# Refining an antibody Fv against phage tail assembly chaperone G

The target is phage tail assembly chaperone G from Clostridium tagluense.

Target sequence: MKITLDFITGKDTEGEDIVIQKTFIAKVKSRSVRDAMTLISEVNFDNLTPSDLDKVVSFVTDVYGNKFTVDELYDGLGADLFMSTLTESVEGIINGVSSRLDTFPKE

Starting Fv, with each chain numbered sequentially: VH: EVQLQQSGAELVKPGASVKLSCTASGFLVNYLFSHWVKQRPEQGLEWIGRILPVKGTTKYDPKFQGKATITADTSSNTAYLQLSSLTSEDTAVYYCARGWSLDYWGQGTTLTVSS VL: DIVLTQSQKFMSTSVGDRVSVTCKASQNVYRRLAWYQQKPGQSPKALIYSATSRYSGVPDRFTGSGSGTDFTLTISNVQSEDLAEYFCQQGQSSPYTFGGGTKLEIK

Folding the sequences together gives this model.
Amino acid sequence: MKITLDFITGKDTEGEDIVIQKTFIAKVKSRSVRDAMTLISEVNFDNLTPSDLDKVVSFVTDVYGNKFTVDELYDGLGADLFMSTLTESVEGIINGVSSRLDTFPKE
Amino acid sequence: EVQLQQSGAELVKPGASVKLSCTASGFLVNYLFSHWVKQRPEQGLEWIGRILPVKGTTKYDPKFQGKATITADTSSNTAYLQLSSLTSEDTAVYYCARGWSLDYWGQGTTLTVSS
Amino acid sequence: DIVLTQSQKFMSTSVGDRVSVTCKASQNVYRRLAWYQQKPGQSPKALIYSATSRYSGVPDRFTGSGSGTDFTLTISNVQSEDLAEYFCQQGQSSPYTFGGGTKLEIK
């Protein structure tokens, strides 16, 4: 599972943002699966409150091993990709569990 | 392997009700949306609504409010579409589909409403 | 409701050609647009999600592009098995809606 984020590293001589892209690979753990089930049970994805959105963003950040911060996730995705990226991340984890009904190793 | 197995074709009279089923195998329906979509040859595809089984919450296209009722039974891994007060306009193929992006579709159920 | 318009109902092409199917949304759907293939007598099959992302197992000759209101599915190196109807679907706003479809014929 992958995510690509934009990082602003400074400004050029014209005052425009210098943007680089970094791609991260998630290592899905048994805890990630459990947390996704909890998230889906608690969050109203049809009408996200700001608190609900923070929970989803924090969950995704944790799935990627905190290699980027919550703020970096909020700032690194354009508005056009933001919700689709979050929902795809949550769904991807759930599909793995739902498809296999596997026992995952405990942490 | 992921499968969505829908119930068989239905021939029903106007005014009746029908309940169509969609049984999942290879995955659990609990944490994924189950959608229902109507297809008629000349009207194309129409989204009816969806359910999130773990919460039992539903969302419908207003055109199907009062016509359609979507339910799910997590113990049988099955989603249902009930259509009431059937008319000839309800004659169609009905699909179930899963996920937030409708990534997998069932084989469809043909409903014929005929006098 | 968001109306999705596929201006070409029918397209004819030859094996090995490149063809583009267009979809125009009546409102901004960001990248919340999917593409489906429906072969005669079959159920729809998902090709593209989030405007540009291919599902696993979809050949790389299928490419989605666009954002906002204007979207394109491009099929490069068309094969005989690509004989199907193609339709777009928006998931930005309830009710979700579908394009009218484009039937691709192979000479």

Every structure and every change in binding described here is a computational prediction, unconfirmed by measurement.

## The rim of the interface

Step 1 makes the replacements VH K55→Q and VL S53→K, and predicted binding rises relative to the starting design. The lysine at VH 55, in CDR-H2, rests against target S41 and hydrogen-bonds to the backbone of target V43. Glutamine keeps both contacts and adds a bond to the backbone of target I40. In CDR-L2, VL S53 has no steady partner, whereas the longer, positive lysine forms a salt bridge with target E88. Elsewhere, VH V54 settles against target I40 and S41, while VH L28 and W100 each give up a contact. Either replacement could account for the gain, and both enter the current lead.

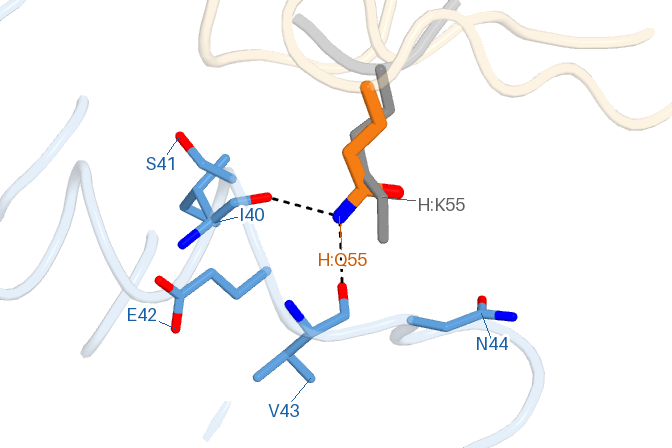
VH K55→Q beside target I40 to N44, with the old side chain in gray, the new one in orange and target residues in blue. Each close-up shows one of several predicted models, with close polar atoms joined by dashes; a bond that most other predictions lack is treated as absent in the text.

Step 2 applies VL Y30→S and VL S94→T, and the complex is predicted to form about as readily as before. The CDR-L1 tyrosine lies against target A79 and D80, and serine exchanges that packing for a hydrogen bond to the backbone of target D80, perhaps an even trade. VL 94 has no steady target contact in either form. The current lead stands.

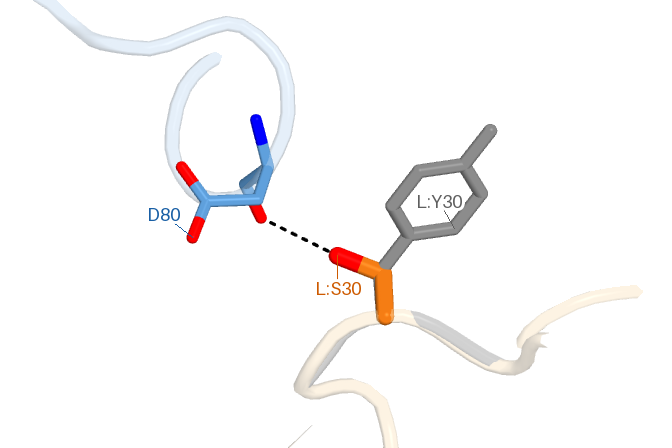
VL Y30→S near target D80, with the old binder superimposed on the new pose.

Step 3 tests VH F27→H and VH L28→S, and the computed consequence for complex formation is no real difference. Neither CDR-H1 residue holds the target steadily in the current lead. The histidine only grazes target V97, and the serine target M37, so little is lost or added. Neither replacement is kept.

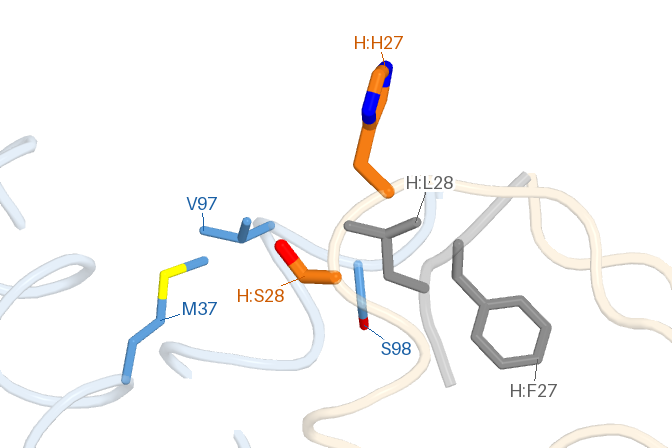
VH F27→H and VH L28→S near target M37, V97 and S98, with the old binder superimposed on the new pose.

## CDR-H3 and the surrounding loops

Step 4 brings VH G99→D and VL Y30→H, with predicted binding down against the current lead. The CDR-H3 glycine just brushes target E91. Aspartate gains a hydrogen bond to target N95, but presses a negative charge against that glutamate. The neighbouring VH W100 loses its backbone hydrogen bond to target E91 and its contact with target T87. The VL histidine still meets target D80, though no longer A79, and the salt bridge from VL R31 to target D80 disappears. Charge repulsion is a plausible cause, although the pairing prevents a firm assignment. Both replacements are dropped.

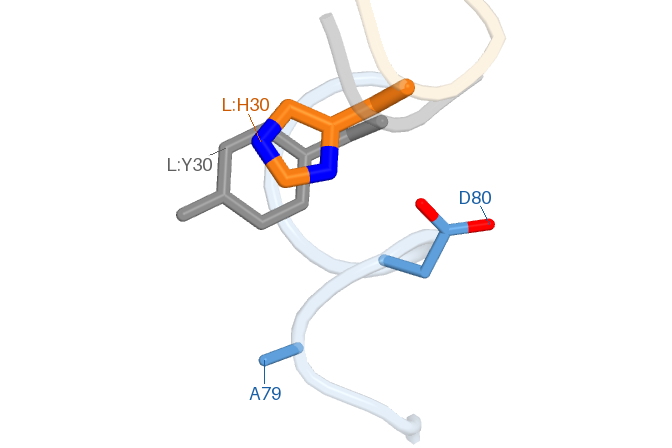
VL Y30→H beside target A79 and D80.

In step 5 the binder undergoes VH W100→V and VL R31→T, and its complex is expected to form less readily. The tryptophan spans target F45, T87 and E91, linking a loop to a helix. Valine keeps the helix contacts, including the backbone hydrogen bond, but falls short of target F45. Threonine at VL 31 stays against target L81 and trades the salt bridge with target D80 for a hydrogen bond to target S84. VH Y31 also leaves target I94. Lost hydrophobic surface and a lost charge pair may both contribute, and the current lead is unchanged.

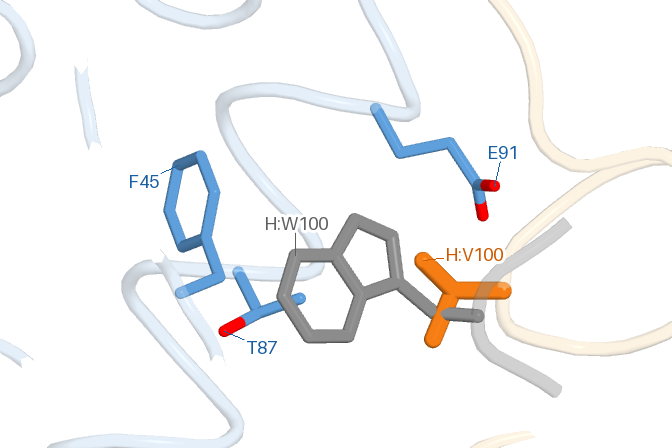
VH W100→V with target F45, T87 and E91.

Step 6 pairs VH L32→S with VH K59→S, making essentially no difference to predicted complex formation. Serine gives up the leucine's contacts with target E91 and I94, and VH Y31 again parts from target I94. At VH 59, packing against target D46 dwindles to a glancing touch. The contacts do not explain why these losses cost so little. The current lead stays.

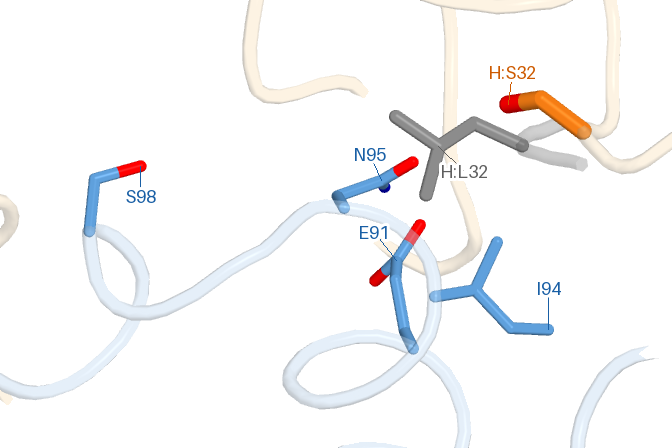
VH L32→S with target E91, I94, N95 and S98.

## Around target D46, E88 and E91

Step 7 introduces VH G26→T and VL Y49→R, and predicted binding stays level with the current lead. The framework tyrosine leans on target E88, whereas arginine forms a salt bridge with target E91. The threonine scarcely reaches target S98. The pose shifts, bringing VH W100 against target I40 and V90 but also placing the negative VH D103 near target E91. These effects may cancel, and the pair is set aside.

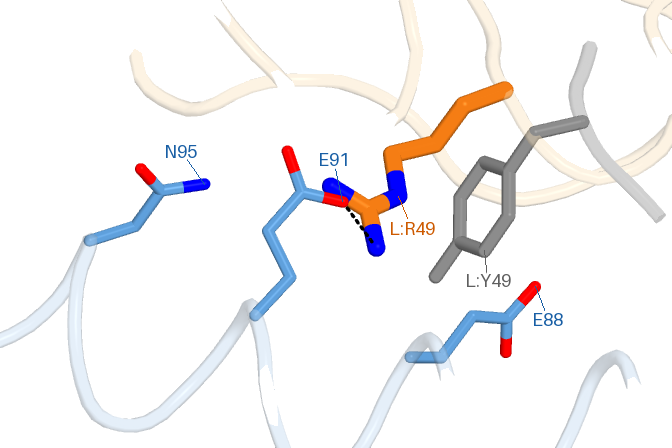
VL Y49→R with target E88, E91 and N95.

With VH R50→K and VL Y49→K in step 8, the complex is predicted to form more readily. Lysine at VH 50 preserves the salt bridge to target D46, and lysine at VL 49 lies against target E88 as the tyrosine does. The new contact appears elsewhere, between VL R32 and target M83. Extra positive charge beside an acidic helix may help, but arginine at VL 49 brings no net gain in step 7, so charge alone is an incomplete explanation. Both lysines are carried forward.

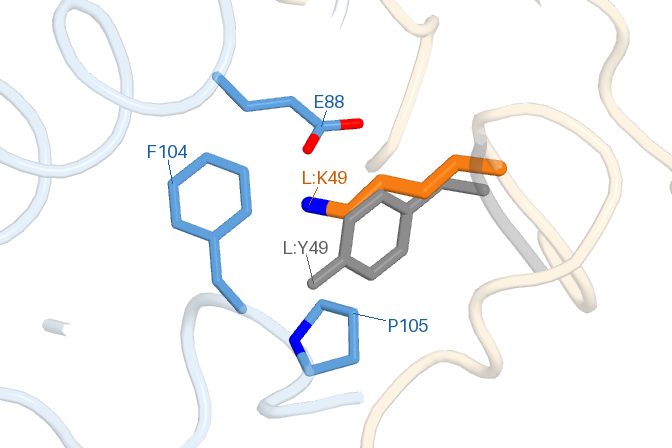
VL Y49→K with target E88, F104 and P105.

Step 9 combines VH K50→Y, VH W100→N and VL R54→M, and the modelled consequence for complex formation is a large loss. Tyrosine touches target D46 and hydrogen-bonds to it, but cannot pair with its charge. Asparagine retains the contacts with target E91 while abandoning target F45 and T87. VL 54 has no steady partner before or after. In the shifted pose, VH K59 and VL Y96 form new bonds to target D46, and VL R32 leaves target M83. As in step 5, removing the tryptophan accompanies a decline, suggesting that its broad ring matters, though neither step isolates it. The current lead is retained.

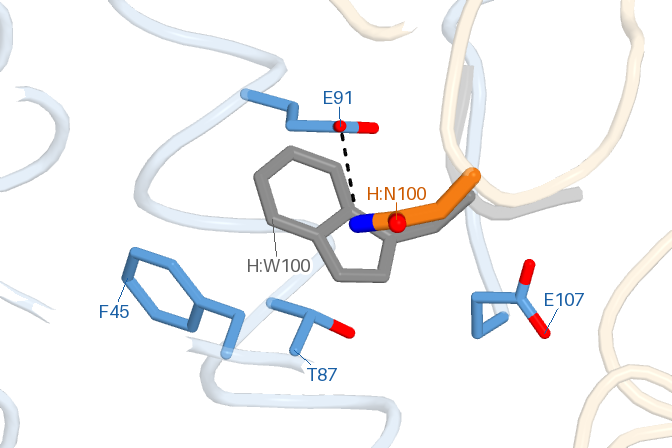
VH W100→N with target F45, T87, E91 and E107.

## The helix bearing target M37, I40 and S41

Step 10 makes VH G26→Q and VH Y31→E, and predicted binding falls far below that of the current lead. The glycine only skims target S98, but the CDR-H1 tyrosine covers target M37, I40 and I94, a hydrophobic patch spanning two helices. The variant cannot be placed on the target with confidence, so its contacts are unknown. A likely reason for the fall is that glutamate would have to shed water to sit on a nonpolar surface, with no opposite charge in return. Neither replacement is kept.

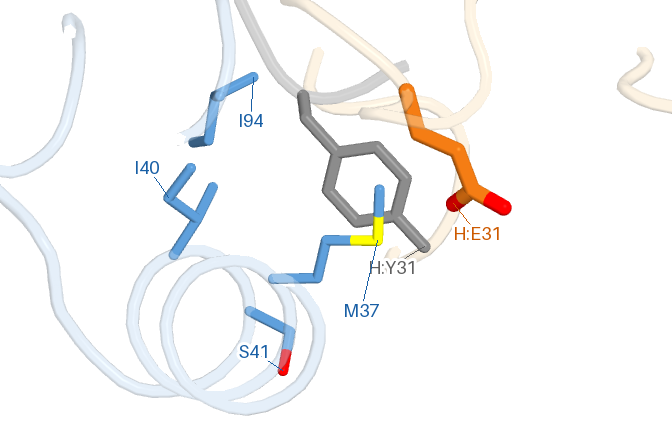
VH Y31→E with target M37, I40, S41 and I94.

Step 11 restores two starting residues through VH Q55→K and VL K49→Y, and the complex is expected to form less readily. Lysine keeps the contacts with target S41 and V43 but lacks glutamine's hydrogen bond to the backbone of target I40. Tyrosine still rests on target E88. VH V54 also loses target I40, and VL R32 loses target M83, undoing contacts gained in steps 1 and 8. At least one of VH Q55 and VL K49 therefore appears useful, and both stay in the current lead.

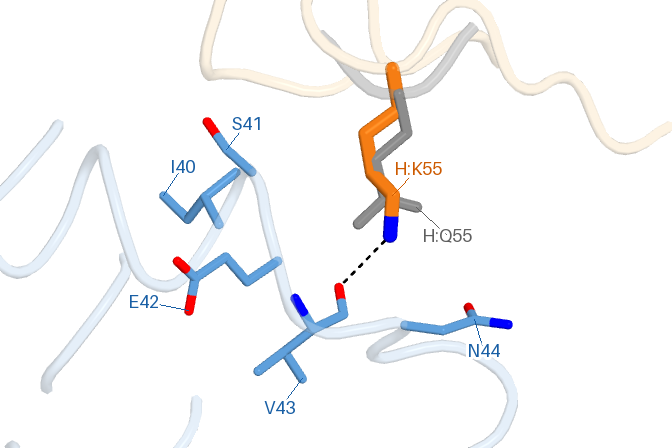
VH Q55→K beside target I40 to N44.

Step 12 tests VH Y31→V and VH V54→Q, with a large loss in predicted complex formation. Valine at VH 31 touches target I40, I94 and S98 but misses target M37. Glutamine at VH 54 bonds to the backbone of target M37 and keeps target I40, giving up target S41. The pose moves, separating VH L32 from target E91 and VH Q55 from target S41. A small, branched residue may be unable to seat the loop as tyrosine does, although the glutamine could share responsibility. The pair is discarded.

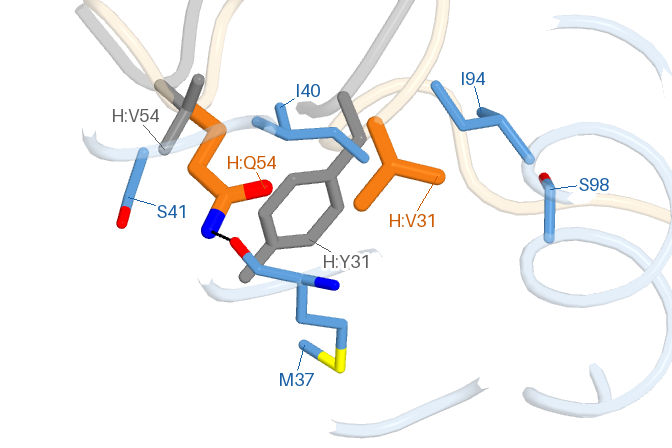
VH Y31→V and VH V54→Q with target M37, I40, S41, I94 and S98.

Step 13 introduces VH F33→R and VH Q55→M, and predicted binding drops steeply. Where phenylalanine hardly meets target D46, arginine forms a salt bridge. Methionine stays against target S41, but it has no amide, and the hydrogen bonds to the backbone of target I40 and V43 vanish. The binder shifts, gaining contacts through VH F27 and L28 while losing others through VH Y31, L32 and V54. The new salt bridge apparently cannot offset the disruption around it, and the current lead stands.

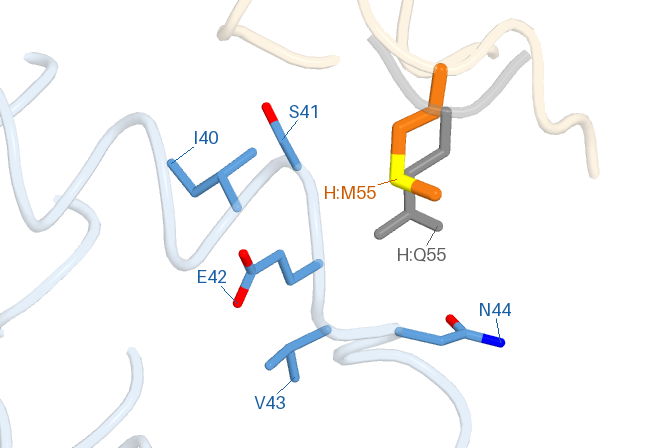
VH Q55→M beside target I40 to N44.

When the binder undergoes VH Y31→L and VH L52→I in step 14, its complex is predicted to form far less readily. Leucine at VH 31 reaches target M37 and S98 but leaves target I40 and I94. Isoleucine at VH 52, branched closer to the backbone, only grazes target I40, against which the original leucine sits. The pose shifts, and VH L32 and V54 lose contacts too. Both replacements withdraw from target I40, suggesting that this patch needs a matching shape as well as hydrophobicity. Neither is adopted.

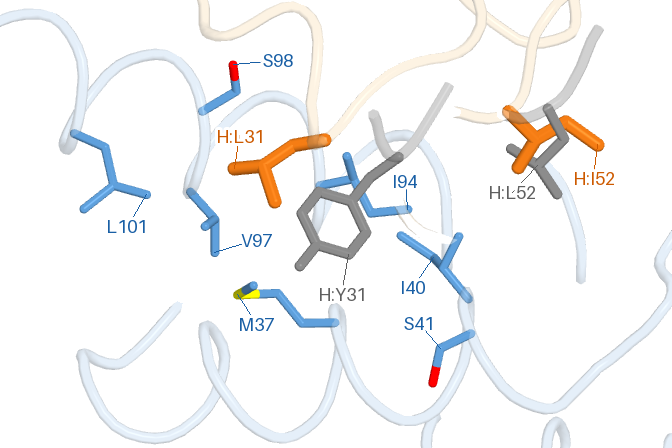
VH Y31→L and VH L52→I with target residues including M37, I40, I94 and S98.

## The CDR3 loops and CDR-H1

Step 15 pairs VH D103→R with VH Y104→Q, and the computed consequence for complex formation is a gain. Neither original CDR-H3 residue has a steady target contact in the current lead. Arginine merely brushes target N95, and glutamine finds no partner. The pose shifts, however, so that VH L28 lies against target M37 and I94, and VH Q55 bonds to the backbone of target S41. The benefit may thus be indirect. Removing an aspartate that approaches target E91 in some earlier models may also help. Both replacements join the current lead.

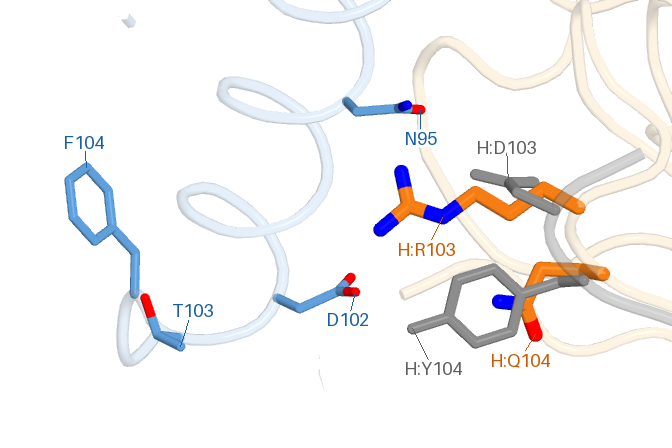
VH D103→R and VH Y104→Q with target N95, D102, T103 and F104.

Step 16 applies VH S34→A and VL S94→T, leaving predicted binding flat. Both are conservative replacements at positions with no steady target contact before or after. A backbone hydrogen bond appears from VH F27 to target S98 without evident benefit, and the current lead is unchanged.

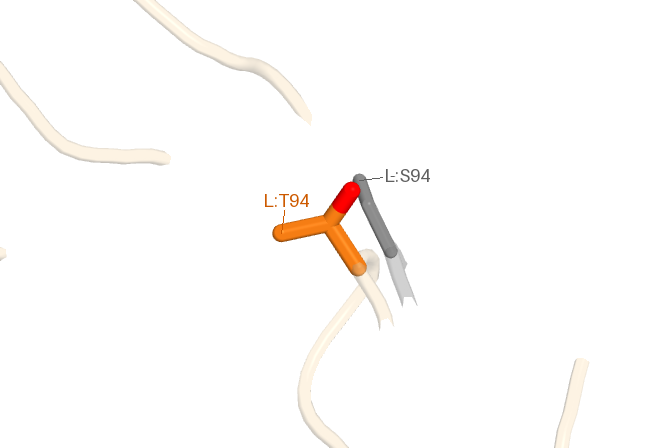
VL S94→T, with no target residue near enough to be shown.

Step 17 makes VH F27→L, VH L102→P and VL Y55→H, and the complex is expected to form more readily. The phenylalanine by now rests on target L101, and leucine reaches both that residue and target V97, a helical turn away. Neither VH 102 nor VL 55 has a steady target contact in either form. A closer aliphatic fit is the visible explanation, but indirect effects, such as proline restricting CDR-H3, cannot be excluded. All three replacements are carried forward.

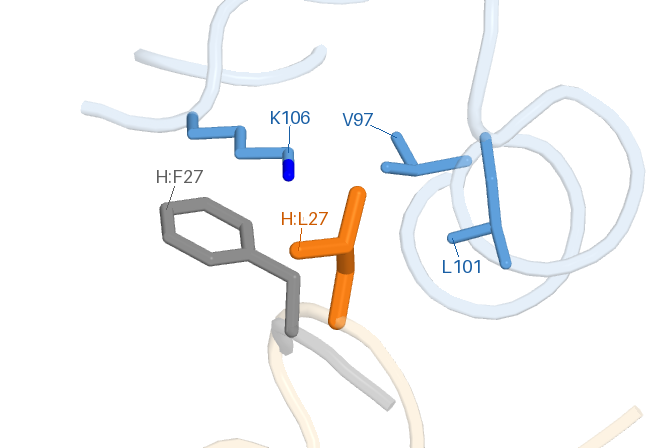
VH F27→L with target V97, L101 and K106.

Step 18 tests VH L32→I and VL Y96→R, and the predicted effect on complex formation is a loss. Isoleucine keeps the leucine's contact with target I94 but not with target E91. The CDR-L3 tyrosine hydrogen-bonds to target D46, whereas arginine, despite its complementary charge, finds no steady partner. New contacts between VH E1 and target D102 do not compensate. Since step 6 tolerates a greater loss of contact at VH 32, the missing tyrosine bond is the likelier cause, though it is not isolated. Both replacements are dropped.

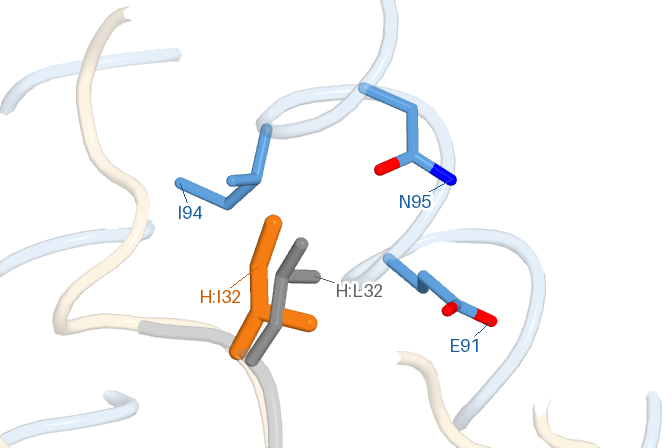
VH L32→I with target E91, I94 and N95.

## The interface as a whole

The best design is the lead from step 17, predicted to bind far better than the start. It carries F27→L, R50→K, K55→Q, L102→P, D103→R and Y104→Q in VH, and Y49→K, S53→K and Y55→H in VL.

Final Fv: VH: EVQLQQSGAELVKPGASVKLSCTASGLLVNYLFSHWVKQRPEQGLEWIGKILPVQGTTKYDPKFQGKATITADTSSNTAYLQLSSLTSEDTAVYYCARGWSPRQWGQGTTLTVSS VL: DIVLTQSQKFMSTSVGDRVSVTCKASQNVYRRLAWYQQKPGQSPKALIKSATKRHSGVPDRFTGSGSGTDFTLTISNVQSEDLAEYFCQQGQSSPYTFGGGTKLEIK

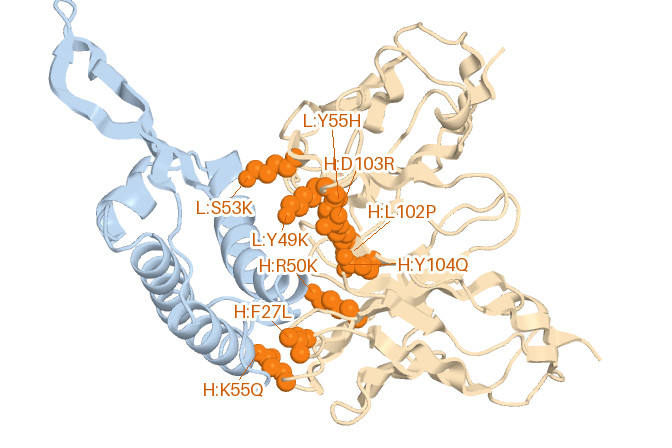
The whole final complex, with the target in pale blue, the binder in pale orange and side chains that differ from the start as orange spheres.

The final interface is modelled with confidence, but because replacements always come in groups, the preferences of single positions remain inferences. The predictions favor a hydrophobic centre built on two aromatic residues: tyrosine at VH 31 over target M37, I40 and I94, and tryptophan at VH 100 reaching from target I40 and F45 to T87, V90 and E91. Aliphatic side chains extend this surface, with VH L52 and V54 on target I40, and VH L27 and L28 around target V97.

Around that centre, the predictions favor well-placed polar groups. Glutamine at VH 55 bonds to the target backbone, while VH K50 and VL Y96 engage target D46. VL R31 pairs with target D80, and VL K49, S50 and K53 gather around target E88.

The predictions argue against smaller residues at VH 31 or VH 100, against acidic residues facing the hydrophobic patch or target E91, and against giving up the hydrogen bonds at VH 55 or VL 96. They favor added positive charge near the target's acidic residues only where the aromatic packing and these hydrogen bonds are preserved.